Biochemist: An arginine wedged between two cysteines stands out at this site on the YgiT-type zinc finger protein from Bacillales. The target sequence is MLLAERQKKQRVETPCRCGSNASLQIGTVEHLVGKSQILIHNIPHYYCSFCGRKSYDINMKVTPFLKIAYKRGLKEFDWNQKDSLL

The starting minibinder is PALRIILFIYIKNPKNAITIYKLLNMKGFKFIRWDNRNGETFLEFPDIEDEDTAQEAYEIALEVLGDDDDDFDILVEIEDE

Structural biologist: That is the target's Arg17, in a loop. Nearby, the binder's fourth strand pairs with the target backbone at Tyr56 and Ile58, and its second helix meets a target helix. All structures and effects on binding here come from computation rather than experiment.

Biochemist: What happens with the binder swaps L3G, I6V and A54S?

Structural biologist: That variant ranks worse. Loop residue Leu3 nestles against target Val33, Thr63, Leu66 and Lys67, and glycine has no side chain to do so. That loss is the likeliest cause, since positions 6 and 54 only graze the target.

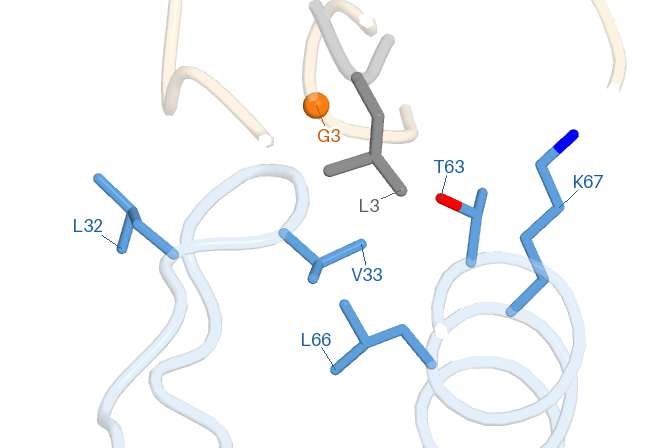
L3G near target Val33, Thr63 and Leu66, with the old side chain gray, the new orange and target residues blue. These views use one predicted model apiece and draw its polar contacts as dashes; the text goes by what most predictions agree on, which may be fewer bonds.

Biochemist: And D50W, Q55Y and L75W?

Structural biologist: Worse than the parent sequence. On the fourth strand, Trp75 keeps target Thr14 but trades Tyr46 for Pro15, perhaps fitting less well than leucine. Tyr55 rests against target Lys61, while Trp50 finds no lasting partner.

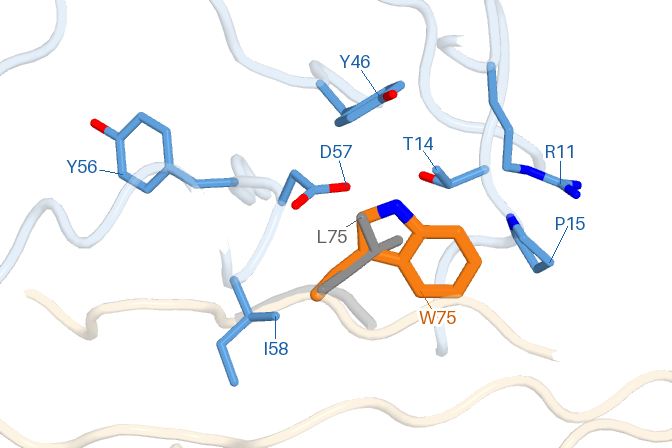
L75W among target Thr14, Pro15 and Tyr46.

Biochemist: How about D70E with I78L?

Structural biologist: The pair ranks worse. Ile78, on the fourth strand, touches target His31, Tyr56, Val62 and Leu66. Leucine branches differently and misses Leu66, which may outweigh the backbone hydrogen bond that loop residue Glu70 gains with target Arg11.

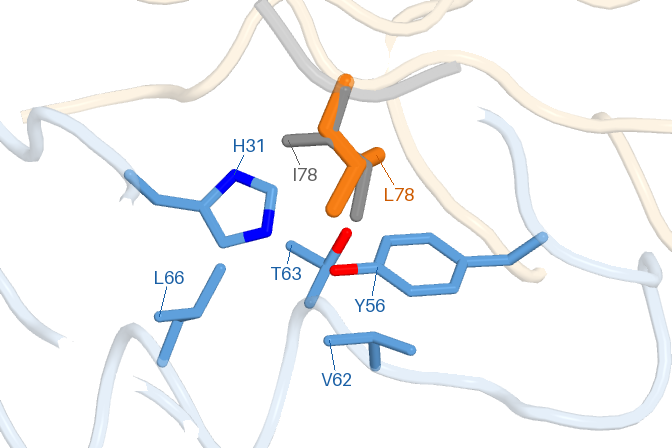
I78L beside target His31, Tyr56, Val62 and Leu66.

Biochemist: What do E51A, Q55N and V76A do?

Structural biologist: They rank far worse, with no reliable placement of the binder. In the parent sequence, Glu51 on the second helix lies against target Lys61, Thr63 and Pro64 and hydrogen-bonds to Thr63, while Val76 covers target Tyr56 and Ile58. Alanines would give up much of that, though I cannot apportion the blame.

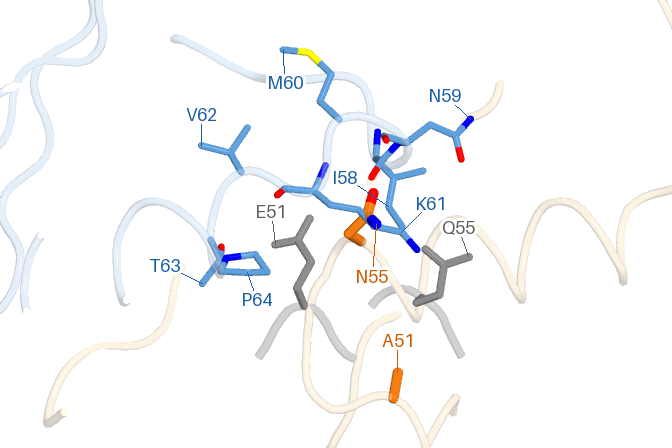
E51A and Q55N laid onto the parent's pose, near target Ile58, Lys61 and Thr63.

Biochemist: Take F8Q, Y10E and F72K.

Structural biologist: The ranking is about the same. On the first strand, Gln8 replaces a ring contact with target Arg17 by a hydrogen bond to Pro15's backbone, and Glu10 forms a salt bridge with target Arg11. Polar contacts apparently can substitute for these aromatic ones. Position 72 stays clear of the target.

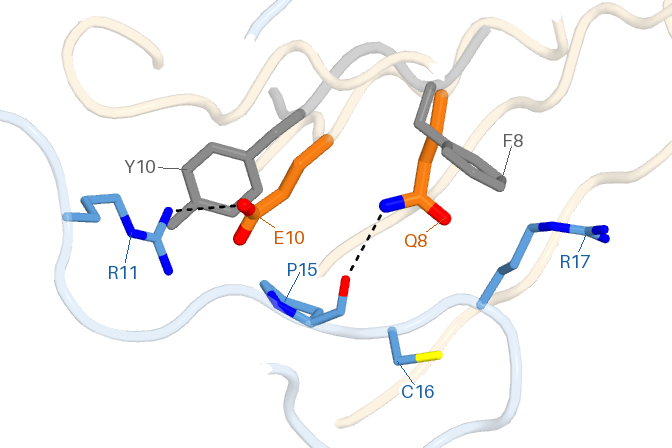
Y10E and F8Q with target Arg11, Pro15 and Arg17.

Biochemist: What about E51Y, E77R and D80Q?

Structural biologist: This variant ranks far worse, and its pose is uncertain. Besides losing Glu51, it reverses the charge of Glu77, a fourth-strand residue that forms a salt bridge with target Arg17. Repulsion there is plausible.

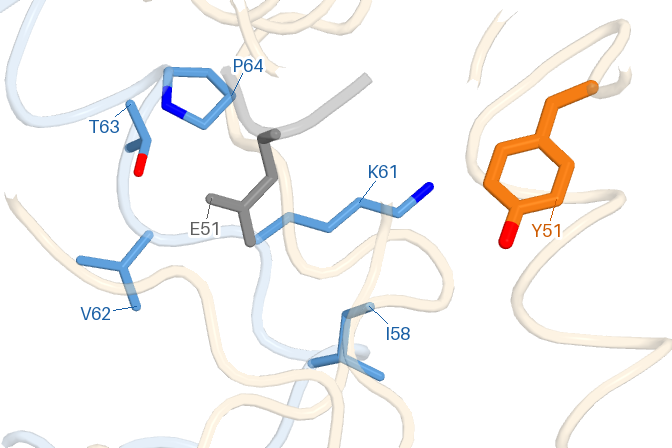
E51Y laid onto the parent's pose, near target Lys61, Thr63 and Pro64.

Biochemist: And E51Y with F72Y and D73H?

Structural biologist: Far worse too, again without a trustworthy pose. Glu77 is intact here, so suspicion falls on the shared tyrosine, which may be too bulky beside target Thr63. However, His73 also gives up aspartate's salt bridge with target Arg11.

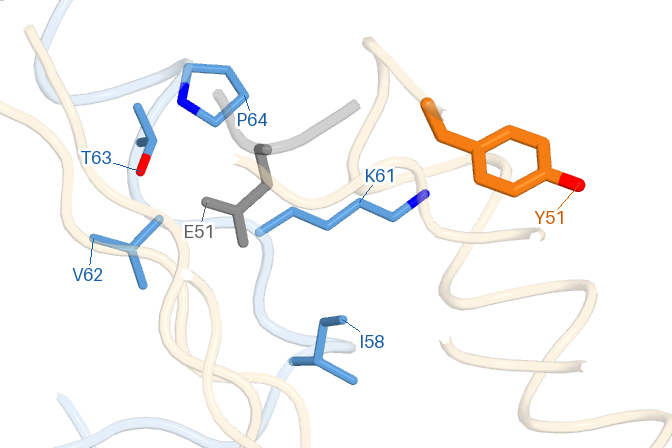
E51Y overlaid on the parent's pose, beside target Val62, Thr63 and Pro64.

Biochemist: Then E51H, Y58H and E77Q?

Structural biologist: These rank far worse, with no dependable model of the complex. They remove Glu77's charge and replace helix residue Tyr58, which touches target Ile58 and hydrogen-bonds to Asn59. Still, the poses lost so far all involve replacing Glu51, suggesting that its size and charge suit the spot beside target Lys61.

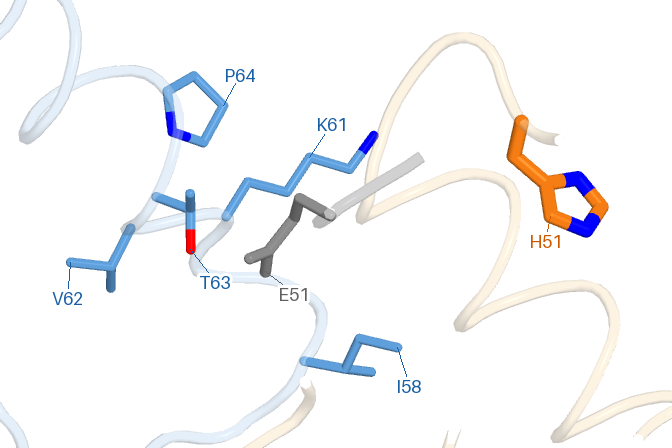
E51H set on the parent's pose, near target Lys61 and Thr63.

Biochemist: How do T53R and D73N fare?

Structural biologist: They rank far better, and this becomes the parent sequence. Asp73, on the fourth strand, has a salt bridge with target Arg11 but sits near target Asp57. Neutral asparagine still touches Arg11, and I infer that relieving the repulsion is worth losing the bridge. The binder's Arg53, on the second helix, makes no steady contact but could help indirectly.

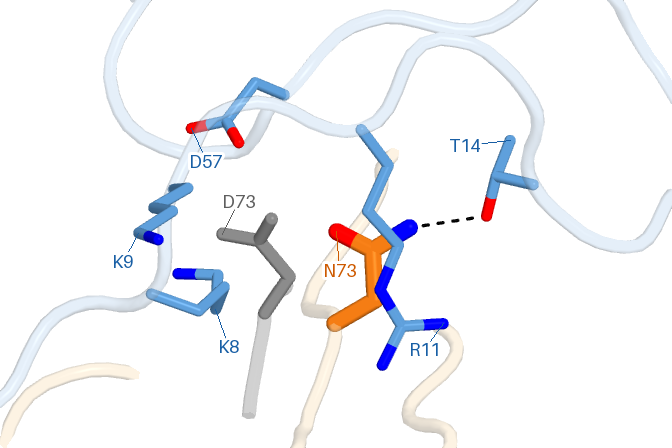
D73N with target Arg11, Thr14 and Asp57.

Biochemist: What comes of L75M and V76Y?

Structural biologist: A worse ranking, although both strand residues touch more of the target. Tyr76 keeps the strand pairing and hydrogen-bonds to the backbone of target Met60 and Val62. Meanwhile the binder's Gln55 loses target Ile58 and Lys61, so the ring may crowd the binder's helix.

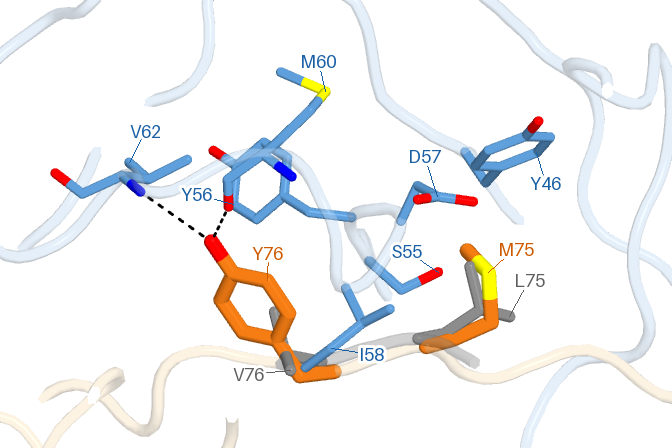
L75M and V76Y along target Tyr56, Asp57, Met60 and Val62.

Biochemist: And I5Y with Q55D?

Structural biologist: That variant ranks far worse. Asp55 gains a salt bridge with target Lys61 but loses glutamine's hydrogen bond to the target's Ile58 backbone, being shorter and unable to donate one. On the first strand, Tyr5 hydrogen-bonds to target Thr63, while the binder's Leu3 loses Thr63 and Lys67. Either swap could be responsible.

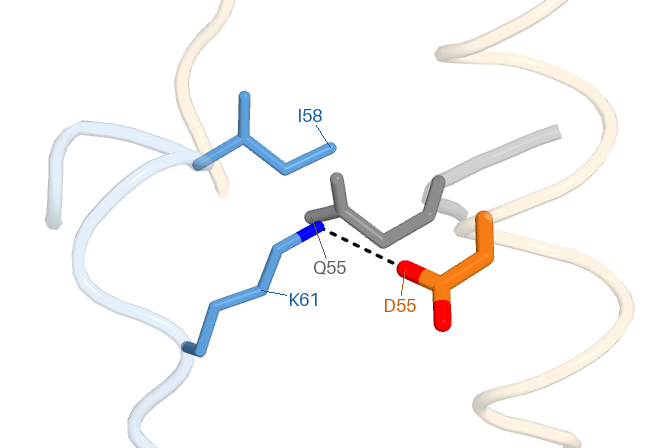
Q55D beside target Ile58 and Lys61.

Biochemist: What of Y58L and E77Q?

Structural biologist: They rank worse. Leu58 keeps target Ile58 but cannot supply tyrosine's hydrogen bond to Asn59. Uncharged Gln77 forfeits the salt bridges that Glu77 now makes with target Arg17 and Arg53. Both losses probably matter.

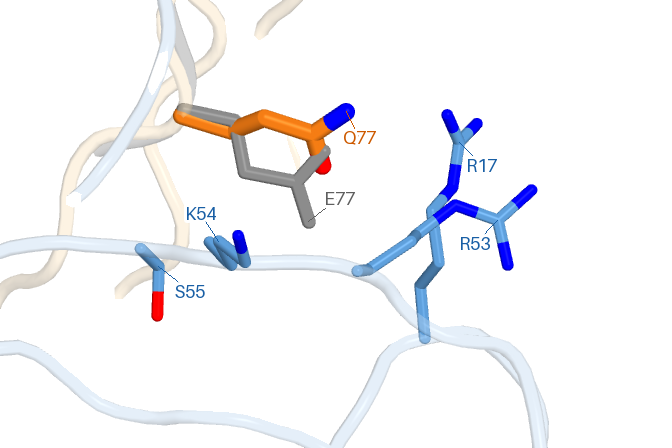
E77Q near target Arg17, Arg53 and Ser55.

Biochemist: Consider I6T, Y10I and I74V.

Structural biologist: This set ranks better and is carried forward. All lie in strands: Ile10 still touches target Pro15, Val74 keeps its backbone pairing with target Ile58, and Thr6 eases away from target Arg17. The binder's Arg37 and Phe42 gain contact with Pro15, so smaller side chains may let the sheet settle, but no single swap explains the gain.

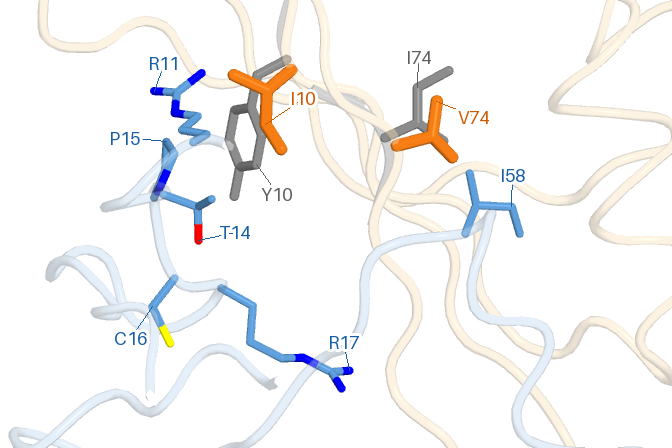
Y10I and I74V with target Pro15, Arg17 and Ile58.

Biochemist: How does F42M, L75M and V76Y compare?

Structural biologist: It ranks below the new parent sequence. Phe42, on the third strand, covers target Pro15, Cys16 and Arg17, a stretch methionine merely brushes. Met75 loses target Tyr46 and Tyr56. Tyr76 again reaches target Met60 while Gln55 loses its hydrogen bond, consistent with crowding.

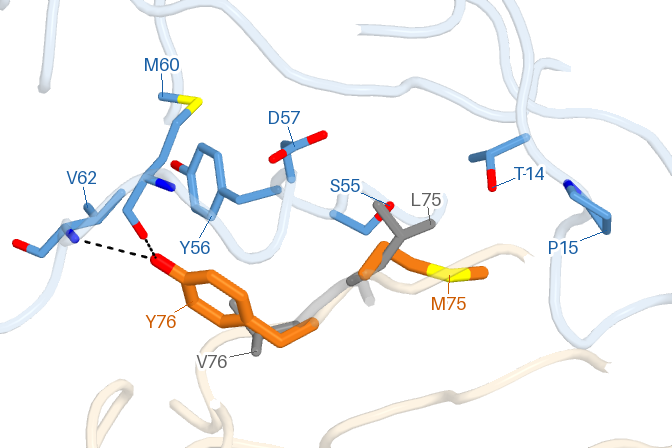
V76Y and L75M near target Thr14, Tyr56 and Met60.

Biochemist: And L3F with F42M and L75M?

Structural biologist: The ranking is far worse. Phe3 keeps leucine's partners, but the binder's Pro1 comes away from target Val33, Gly34 and Tyr70, as though the ring displaces the terminus. Met42 also loses steady contact, while Met75 spreads to target Ser55 and Asp57.

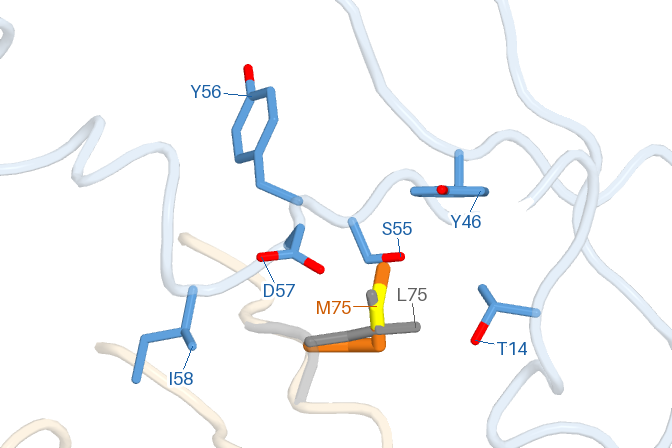
L75M among target Thr14, Tyr46, Ser55 and Asp57.

Biochemist: What about F42M and L75P?

Structural biologist: They leave the ranking about level. Met42 holds only target Arg17, and Pro75 hardly reaches the target. The binder's Asn73 gains a hydrogen bond to target Thr14, though Glu51 loses its bond to Thr63. The contacts don't explain this tolerance, but it cautions against blaming Met42 alone for other declines.

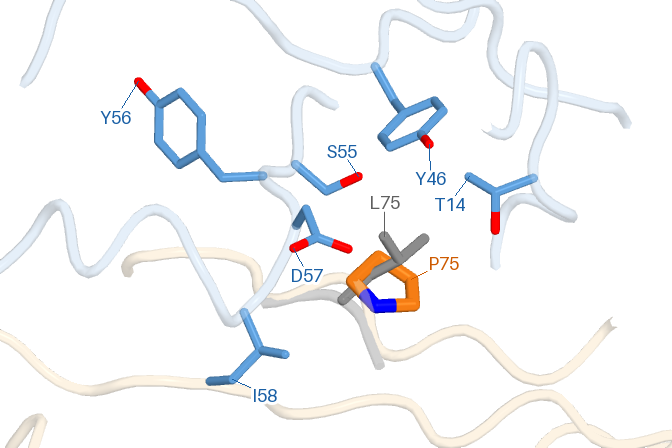
L75P beside target Thr14, Ser55 and Tyr56.

Biochemist: What happens with F8L and E81D?

Structural biologist: No real change in rank. Leucine leans on target Arg17 as phenylalanine does, so a ring seems unnecessary. Terminal residue 81 loses only a glancing contact with target Leu32.

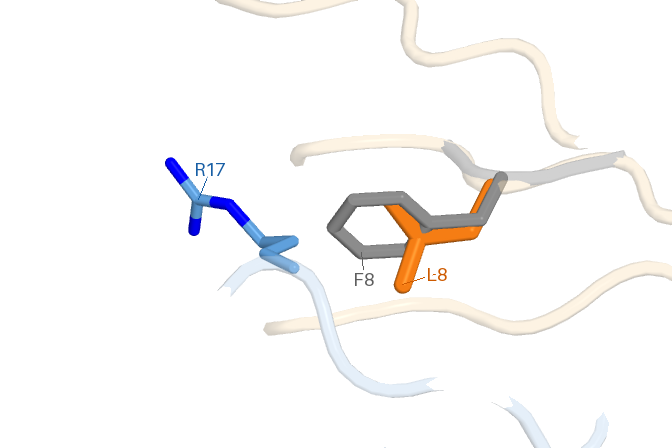
F8L next to target Arg17.

Biochemist: And F8E, N73E and D80L?

Structural biologist: The variant ranks worse. Glu73 restores a negative charge near target Asp57, fitting the proposed repulsion. But Glu8 also largely loses target Arg17, and loop residue Leu80 exchanges aspartate's hydrogen bond to the target's Leu32 backbone for nonpolar contact with Leu32 and Val33.

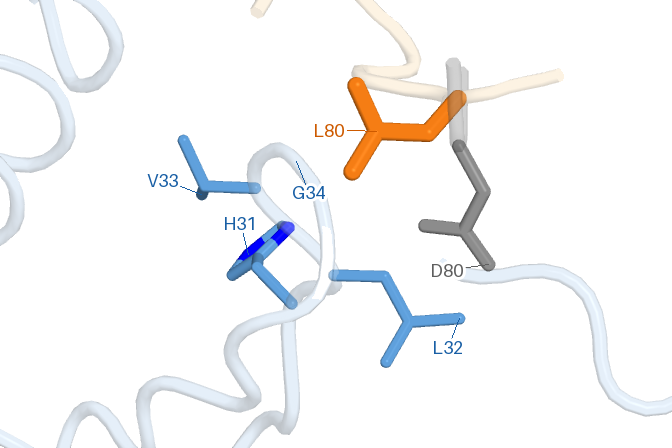
D80L near target Leu32 and Val33.

Biochemist: Which design comes out best overall?

Structural biologist: The one carrying I6T, Y10I, T53R, D73N and I74V, which ranks far better than the start and has a confidently predicted interface. Its sequence is PALRITLFIIIKNPKNAITIYKLLNMKGFKFIRWDNRNGETFLEFPDIEDEDRAQEAYEIALEVLGDDDDDFNVLVEIEDE

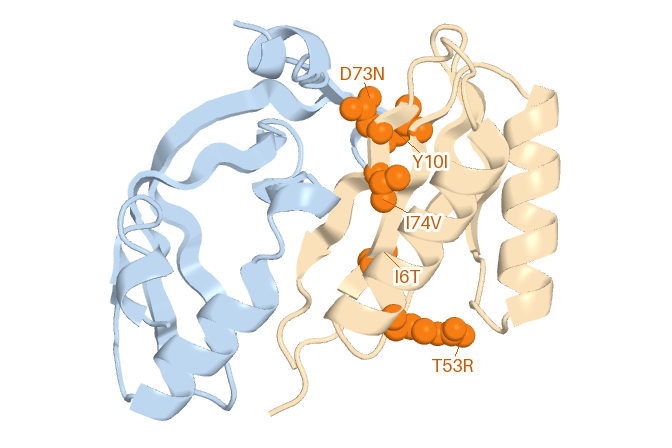
The final complex, with the target pale blue, the binder pale orange and side chains changed from the start as orange spheres.

Biochemist: So what does this target want from a binder?

Structural biologist: The predictions favor a strand paired with target Tyr56 and Ile58, with compact valines at binder positions 74 and 76. They favor Leu3 and Ile78 against the patch around target Leu66, and a helix presenting Glu51, Gln55 and Tyr58 to the target's stretch from Ile58 to Pro64. Charge should match its surroundings: acidic Glu77 between the target's arginines, but neutral Asn73 near target Asp57. Binder positions 8 and 10 look more permissive.

Since the swaps come in groups, these remain inferences. The predictions argue against replacing Glu51, putting an acid at 73, removing the acid at 77, or placing rings at 3, 75 or 76, even when the larger side chain touches more of the target.